Antibody design against an RNA methyltransferase from Pentapetalae

Target sequence: MGFTHRESGTMLGAPKQFLSVTKWIHLNWGDDGLISLFTKIWRLLHPGGVFVLEPQPWESYEKNRRVSETTASNYRSIMFRPESFQEILLDKIGFRMVEDVTSGLSDTRTGFDRPIFAFYK

Starting antibody, with its heavy (HC) and light (LC) chains each numbered sequentially: VH: QVQLVESGGGVVQPGRSLRLSCAASGFTISEYNMHWVRQAPGKGLEWVALIRARTGSTYYSDSVKGRFTISRDNSKNTLYLQLKSLRPDDTAVYYCVGSRRDDDGLLFNHWGQGTLVTVSS VL: DIQMTQSPSSLSASIGDRVTITCRASRHISKRLNWYQHKPGRAPKLLIYEASKLYAGVPSRFSGSGSGTDFTFTISSLQPEDFATYYCQQTFLFPGAFGGGTKVDIK

Here is the predicted structure of the unmutated complex.
Amino acid sequence: MGFTHRESGTMLGAPKQFLSVTKWIHLNWGDDGLISLFTKIWRLLHPGGVFVLEPQPWESYEKNRRVSETTASNYRSIMFRPESFQEILLDKIGFRMVEDVTSGLSDTRTGFDRPIFAFYK
Amino acid sequence: QVQLVESGGGVVQPGRSLRLSCAASGFTISEYNMHWVRQAPGKGLEWVALIRARTGSTYYSDSVKGRFTISRDNSKNTLYLQLKSLRPDDTAVYYCVGSRRDDDGLLFNHWGQGTLVTVSS
Amino acid sequence: DIQMTQSPSSLSASIGDRVTITCRASRHISKRLNWYQHKPGRAPKLLIYEASKLYAGVPSRFSGSGSGTDFTFTISSLQPEDFATYYCQQTFLFPGAFGGGTKVDIK
Repeated sequence: MGFTHRESGTMLGAPKQFLSVTKWIHLNWGDDGLISLFTKIWRLLHPGGVFVLEPQPWESYEKNRRVSETTASNYRSIMFRPESFQEILLDKIGFRMVEDVTSGLSDTRTGFDRPIFAFYK
Repeated sequence: QVQLVESGGGVVQPGRSLRLSCAASGFTISEYNMHWVRQAPGKGLEWVALIRARTGSTYYSDSVKGRFTISRDNSKNTLYLQLKSLRPDDTAVYYCVGSRRDDDGLLFNHWGQGTLVTVSS
Repeated sequence: DIQMTQSPSSLSASIGDRVTITCRASRHISKRLNWYQHKPGRAPKLLIYEASKLYAGVPSRFSGSGSGTDFTFTISSLQPEDFATYYCQQTFLFPGAFGGGTKVDIK
């Protein structure tokens, strides 16, 4: 399982499944895998760099929790809901600023109401 | 038939150490997020420490970080809390708690009866 | 650092009474709130999770409601075994802070 997030703030032309990579890492590797992902992104960014995140809603986790035995097991242990990701990224990981960039970056098929955030190092 | 039984509490002087144990039956502790939660006399419940299901990553409240160590022995199905550099405000009943997410939410659903730690001032 | 404010801190009630307890979060926590019953010398017991969902084996006289910052826990007809202290807990941000508790005493 590799990290596939882009370094730019633009996701034009990306398939929907690339926008949900965080959910799949979270389900396959649990909270520890999610924290490792966020930490690695932060470390790889230069000062002033930006990480763009479209958190999947908890309902999406619920729908996909039984894809494998691994995702079902991790689902039972998850304590960091997507609603907490902003606070985690700012307070625990160390991004200094966040901006709501939803209207410029939404996936036109199903992302109409989901927020998209830009986190600055 | 789930049961958590804490032991190892007692009266100790400030600056001393104590080890609490929590023997589990009816479930496998490595499959649960395991916590210690304490209640000081006349006060509410305070979360103290976590060891994660499977991976064993640990987290601590700021009030105990650097002084307390949570651990487990999977072969004995037993959770531990090593309390070092005890202070009078560590006086509390200490509860062993299991948490797990079911289909509907995050549940702190397995609690022990508690063990009393008294740190004389 | 979500603070949970629970009220009242204590109340007296008779068997058969309707009892209402409130819990307020210092920030929006959606429905991420649990309720517990605690009797001295016993393990705390989960009653309600996700603000309103009844845990398995819990009698239907217990209920919860609310979302956002304001939450209510109700015992529709108080029974002798319900005299206890009740706690809310937010499950929105790890590690999950508890309210200060509400002691329900016999009148």

All structures here are computed, and every reported change in binding is a model's prediction rather than a measurement.

The first candidate changes HC Arg100 to Ser in CDR-H3, where the arginine rests against the target's Arg76 despite their like charges. It ranks lower, and the model cannot place the antibody reliably. The long side chain may provide contact that outweighs the repulsion and that serine is too short to make.

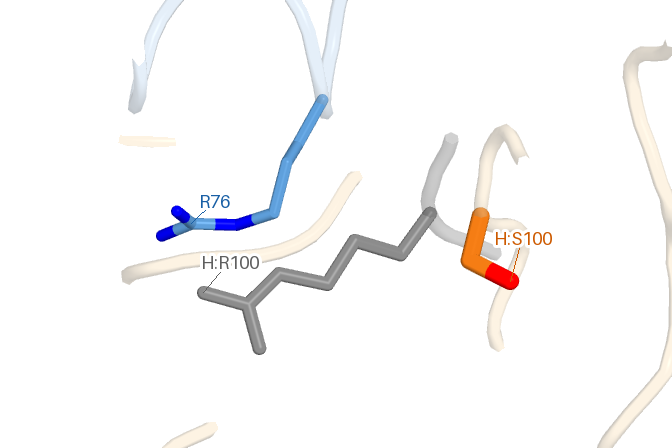
HC Arg100 to Ser beside target Arg76, with the old side chain in gray, the new one in orange and the target in blue. Dashes in these pictures mark polar contacts in a single prediction; the text counts only contacts that most of the models share.

Next comes HC Arg100 to Glu, which reverses the charge facing target Arg76. This is expected to reduce affinity sharply, and the binding geometry is again uncertain. An opposite charge looks attractive on paper, but arginine's reach and flat end group may matter more here.

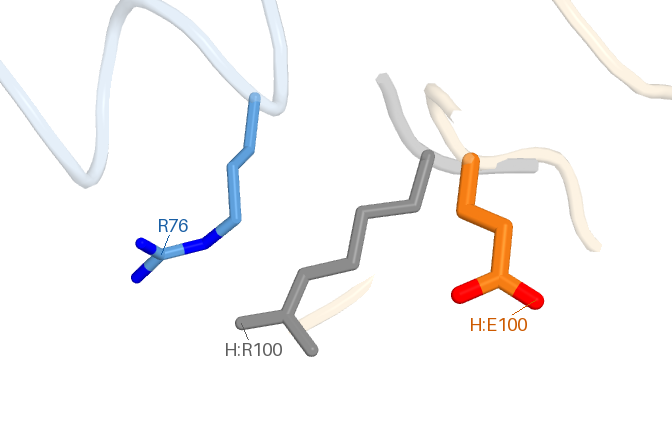
HC Arg100 to Glu, shown with target Arg76.

In CDR-H2, HC Ser57 to Arg replaces a small hydroxyl that hydrogen bonds to the target's Asp32. The modelled interaction gets weaker, with no dependable placement of the antibody. Arginine could pair with aspartate in principle, but is probably too long for a spot that serine already reaches.

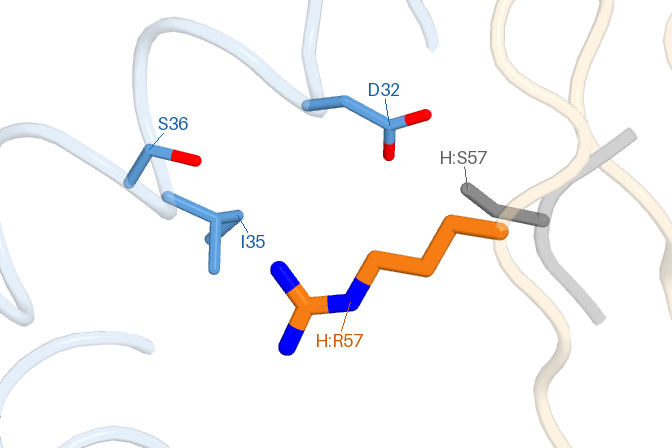
HC Ser57 to Arg near target Asp32, Ile35 and Ser36.

LC Arg27 to Lys alters a CDR-L1 residue with no consistent target contact. The candidate ranks about the same and is not kept. Lysine only grazes the target's Glu87 and Asp91, while CDR-H3 trades a salt bridge to target Arg65 for a hydrogen bond to target Arg81. Either positive residue seems acceptable at this edge.

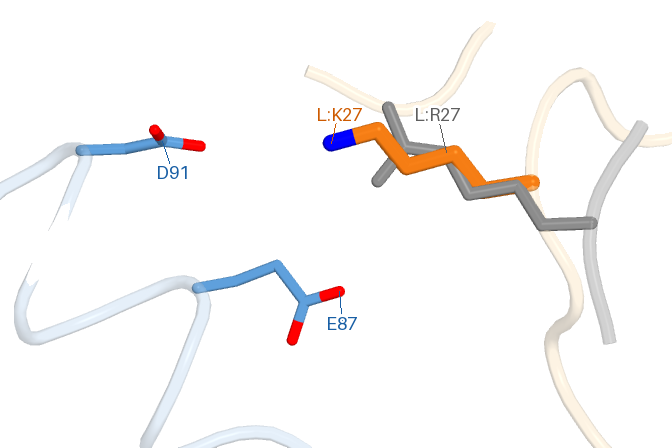
LC Arg27 to Lys with target Glu87 and Asp91.

HC Arg52 to His, in CDR-H2, changes a residue that forms salt bridges with the target's Asp31 and Asp32. The mutation is expected to enhance affinity, and this becomes the best design so far. Histidine hydrogen bonds to target Asp31 and to the backbone of target Ser77, and lies against both. A compact ring linking the two apparently suits this site better than a flexible charged chain.

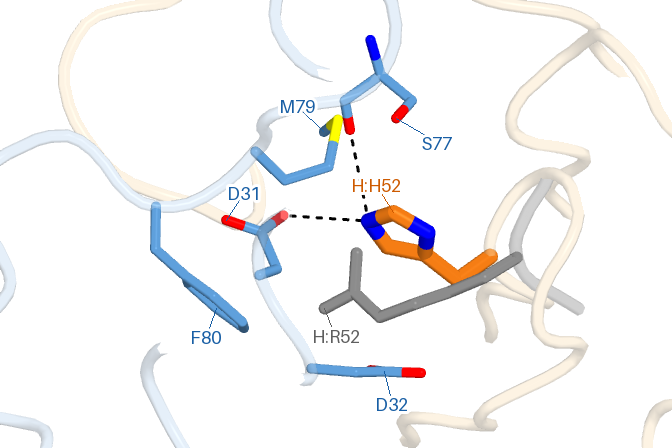
HC Arg52 to His among target Asp31, Asp32, Ser77, Met79 and Phe80.

With His52 carried forward, LC Phe94 to Met changes the CDR-L3 ring that sits against the target's Met79 and Phe80. The candidate ranks far worse and has no trustworthy bound arrangement. Methionine is also hydrophobic, but its flexible, unbranched chain may give this patch too little defined shape.

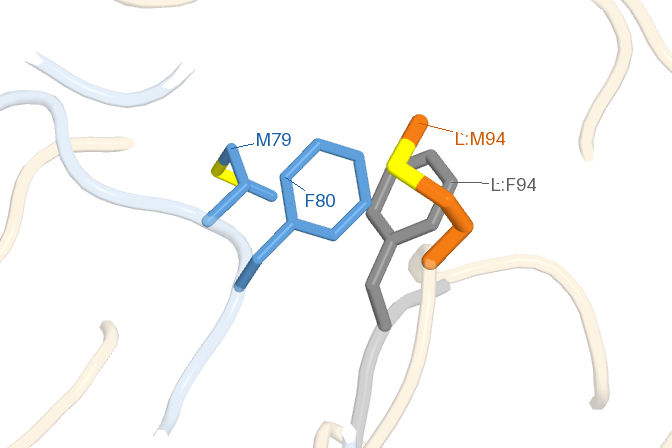
HC and LC aside, the target's Met79 and Phe80 are shown with LC Phe94 to Met.

The next candidate combines LC Tyr55 to His, at a CDR-L2 position with no lasting target contact, and LC Phe94 to Leu, at the ring touching target Met79 and Phe80. The pair is predicted to stabilize the complex, and both mutations join the best design so far. His55 makes no steady contact either, while Leu94 meets target Phe80. Elsewhere, HC Leu50 contacts target Met79, and HC Asp103 gains a salt bridge to target Arg76 and a backbone hydrogen bond with target Arg65. HC Arg101 loses contact with target Trp58 and Tyr75. A smaller, branched residue at 94 may let the interface settle differently, though neither mutation is tested alone.

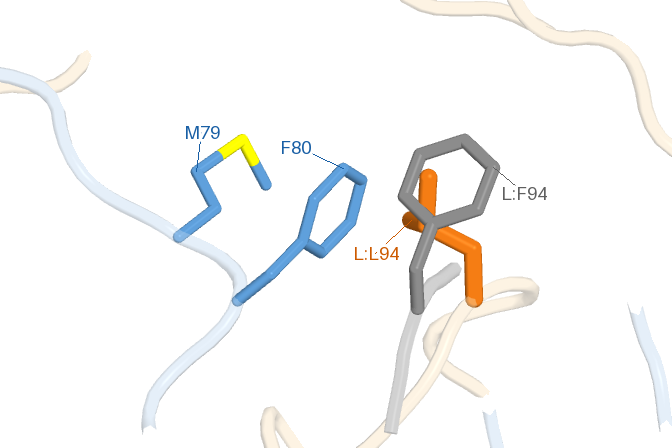
LC Phe94 to Leu with target Met79 and Phe80, the old binder laid onto the new pose.

HC Arg100 to Tyr is then tried with LC Arg32 to Tyr. The first arginine lies against target Arg76; the second, in CDR-L1, lies against target Arg81 and forms a salt bridge with target Glu83. The modelled interaction gets much weaker. Tyr100 hardly reaches Arg76, whereas Tyr32 contacts Arg81 and hydrogen bonds to Glu83. Salt bridges from HC Asp103 and Asp104 to target Arg76 and Arg66 disappear, although one to target Arg65 returns. Lost contact at position 100 would fit the earlier results, but either mutation could be responsible.

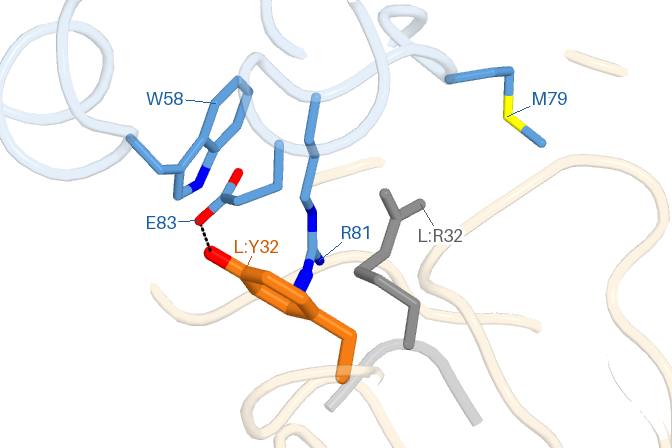
LC Arg32 to Tyr with target Trp58, Met79, Arg81 and Glu83.

HC Asp103 to Asn neutralizes the CDR-H3 residue that pairs with target Arg76 and makes a backbone hydrogen bond with target Arg65. This is predicted to destabilize the complex greatly, and the model finds no convincing fit. Since the two side chains are nearly the same shape, the negative charge is probably what this arginine-rich surface needs.

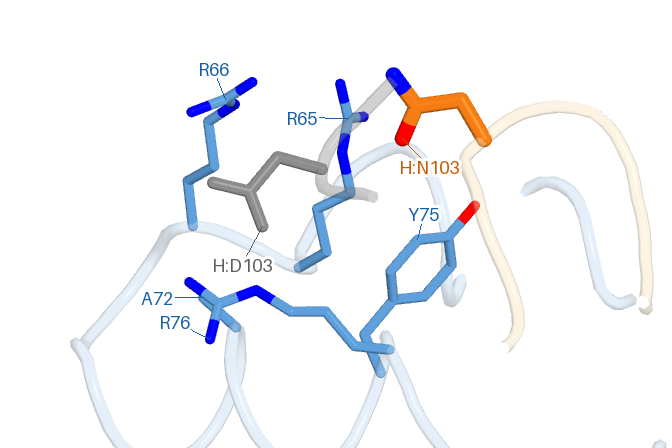
HC Asp103 to Asn, laid onto the earlier design's pose, with target Arg65, Arg66, Ala72, Tyr75 and Arg76.

LC Arg32 to Asn shortens the side chain that runs along target Arg81 to a salt bridge with target Glu83. The candidate ranks much lower. Asparagine hydrogen bonds to Arg81 but gives up the close packing and the link to Glu83. Relieving the like-charge pairing apparently does not repay those losses.

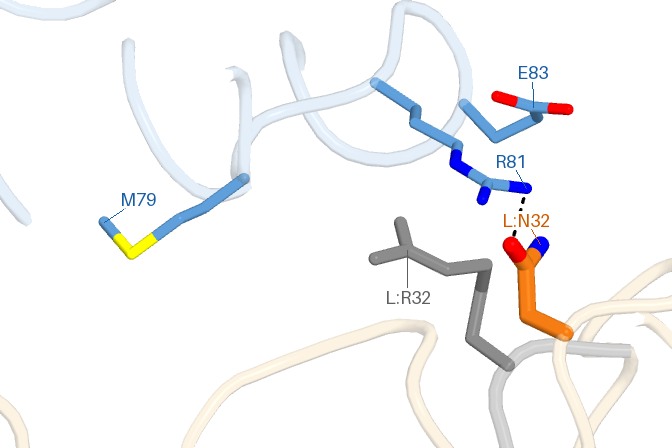
LC Arg32 to Asn near target Met79, Arg81 and Glu83.

HC Leu50 to Ile moves the branch point of a CDR-H2 side chain touching target Met79. It is expected to reduce affinity. Isoleucine still meets Met79, but nearby HC His52 loses its hydrogen bond to target Asp31 and its packing against Asp31 and Ser77. Branching closer to the backbone may disturb how the histidine sits.

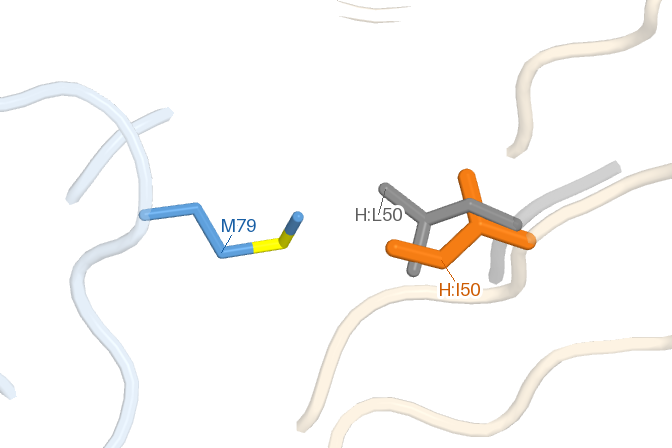
HC Leu50 to Ile beside target Met79.

Another candidate pairs HC Arg54 to His with HC Asp102 to Asn. Arg54, in CDR-H2, touches and hydrogen bonds to target Ser73, while Asp102, in CDR-H3, only brushes target Tyr75 and Arg76. The result ranks far worse, with the antibody's position left uncertain. Histidine may fall short of Ser73, or the lost negative charge may matter near Arg76; the two effects cannot be separated.

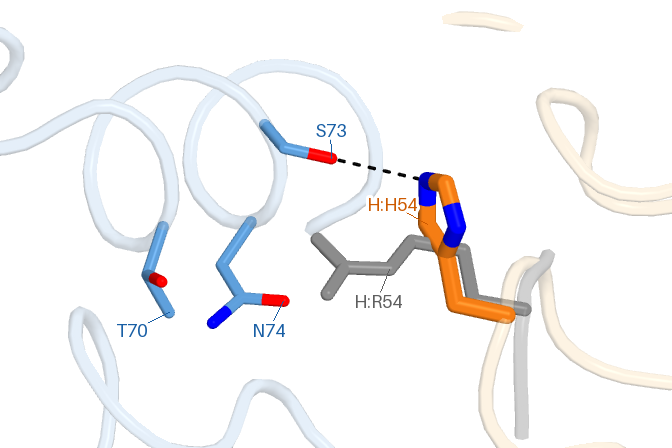
HC Arg54 to His with target Thr70, Ser73 and Asn74.

In CDR-L3, LC Phe92 to Val replaces a ring spread across the target's helical Glu83, Ser84 and Glu87, at a position that also makes a backbone hydrogen bond with Ser84. Predicted affinity drops steeply. Valine touches only Ser84, and the hydrogen bond is gone. Covering this stretch of helix likely takes a broad side chain.

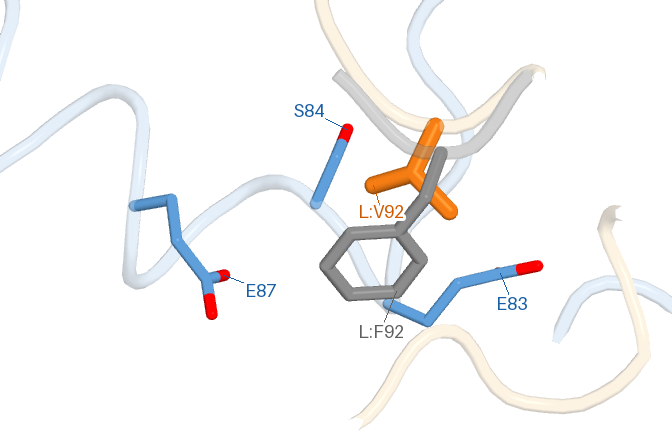
LC Phe92 to Val against target Glu83, Ser84 and Glu87.

HC Thr55 to Ile changes a CDR-H2 residue that nestles against target Asp32 and hydrogen bonds to it. The modelled interaction becomes far weaker, and no reliable complex emerges. Isoleucine keeps the branched shape but lacks the hydroxyl, which probably leaves the aspartate facing a nonpolar group in place of a partner.

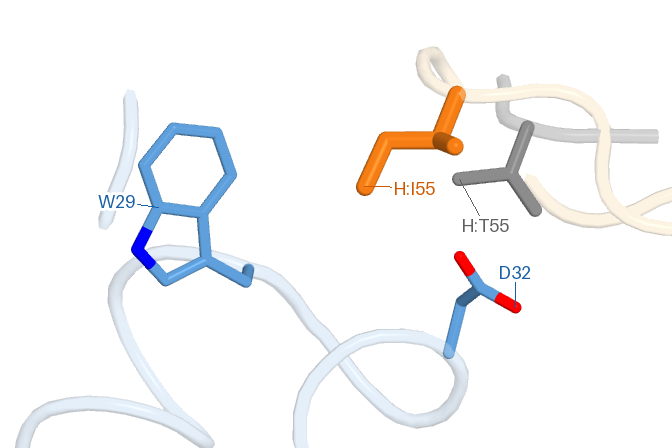
HC Thr55 to Ile near target Trp29 and Asp32.

HC Arg101 to Pro alters a CDR-H3 residue whose backbone hydrogen bonds to that of target Arg76, and whose charge lies near target Arg81. This candidate ranks much worse. Proline touches Arg76, but the hydrogen bond is lost. Its ring removes the backbone NH and constrains the loop, either of which could break that pairing.

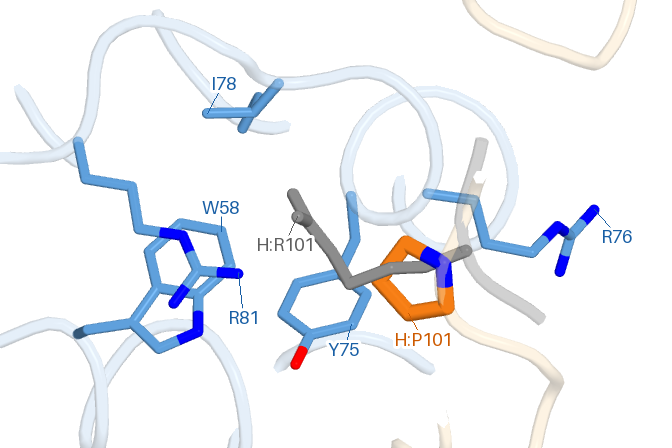
HC Arg101 to Pro with target Trp58, Tyr75, Arg76, Ile78 and Arg81.

HC Asp103 to Gly comes together with LC Leu93 to Tyr. The aspartate engages target Arg65 and Arg76, and the CDR-L3 leucine leans on target Glu87. The combination is predicted to destabilize the complex severely, leaving the binding mode unresolved. Losing the charge could be enough, as the asparagine result suggests, so little can be concluded about Tyr93.

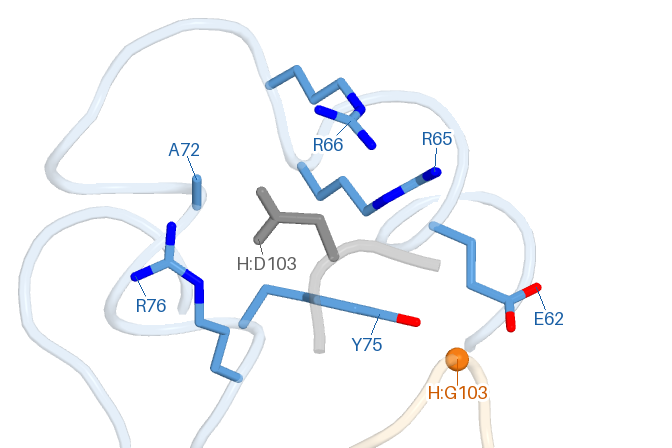
HC Asp103 to Gly, laid onto the earlier design's pose, with target Glu62, Arg65, Arg66, Ala72, Tyr75 and Arg76.

HC Gly105 to Asp adds a side chain at a CDR-H3 position that only skims target Tyr75. The candidate ranks higher, and the mutation is kept. Aspartate lies against Tyr75 and hydrogen bonds to it. These contacts seem to outweigh both the like charge of nearby target Glu62 and the loss of the links from HC Asp103 to target Arg65 and from HC Asp104 to target Arg66.

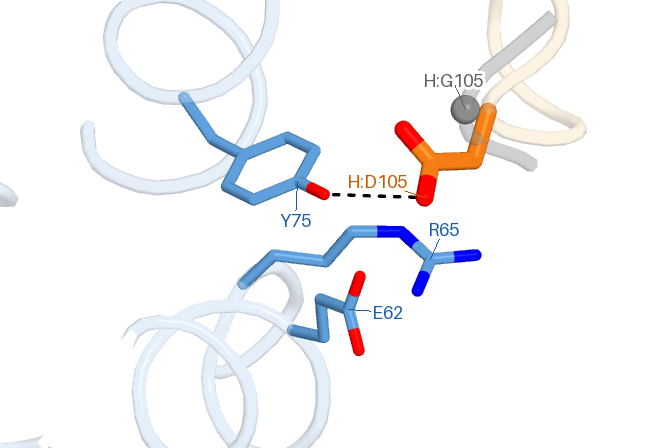
HC Gly105 to Asp with target Glu62, Arg65 and Tyr75.

The best design overall carries HC Arg52 to His, HC Gly105 to Asp, LC Tyr55 to His and LC Phe94 to Leu. It ranks far better than the starting antibody, and its interface is predicted with confidence.

Final sequence: VH: QVQLVESGGGVVQPGRSLRLSCAASGFTISEYNMHWVRQAPGKGLEWVALIHARTGSTYYSDSVKGRFTISRDNSKNTLYLQLKSLRPDDTAVYYCVGSRRDDDDLLFNHWGQGTLVTVSS VL: DIQMTQSPSSLSASIGDRVTITCRASRHISKRLNWYQHKPGRAPKLLIYEASKLHAGVPSRFSGSGSGTDFTFTISSLQPEDFATYYCQQTFLLPGAFGGGTKVDIK

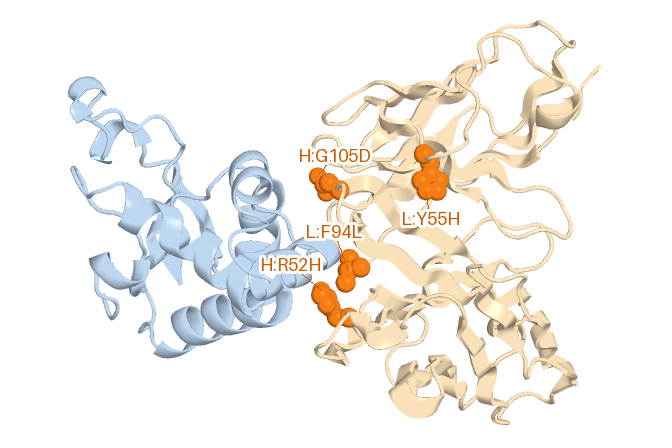
The final complex, with the target in pale blue, the antibody in pale orange and side chains that differ from the start as orange spheres.

Around the target's Asp31, Asp32, Ser73 and Ser77, the predictions favor hydrogen bonding from CDR-H2: histidine at HC 52 and small hydroxyl residues at HC 55 and 57, with HC Arg54 left in place. Around target Tyr75 and Arg76, they favor aspartates at HC 103 and 105, arginine at HC 100 and an intact backbone hydrogen bond from HC 101. Target Met79 and Phe80 are best served by leucines at HC 50 and LC 94, the helix from Glu83 to Glu87 by the broad ring of LC Phe92, and Arg81 by LC Arg32 alongside it.

The predictions argue against removing the charge at HC 103, putting bulky residues next to target Asp32, introducing proline at HC 101 or shrinking LC 92. They also discourage treating hydrophobic residues as interchangeable, or replacing an arginine merely because it sits beside one of the target's own.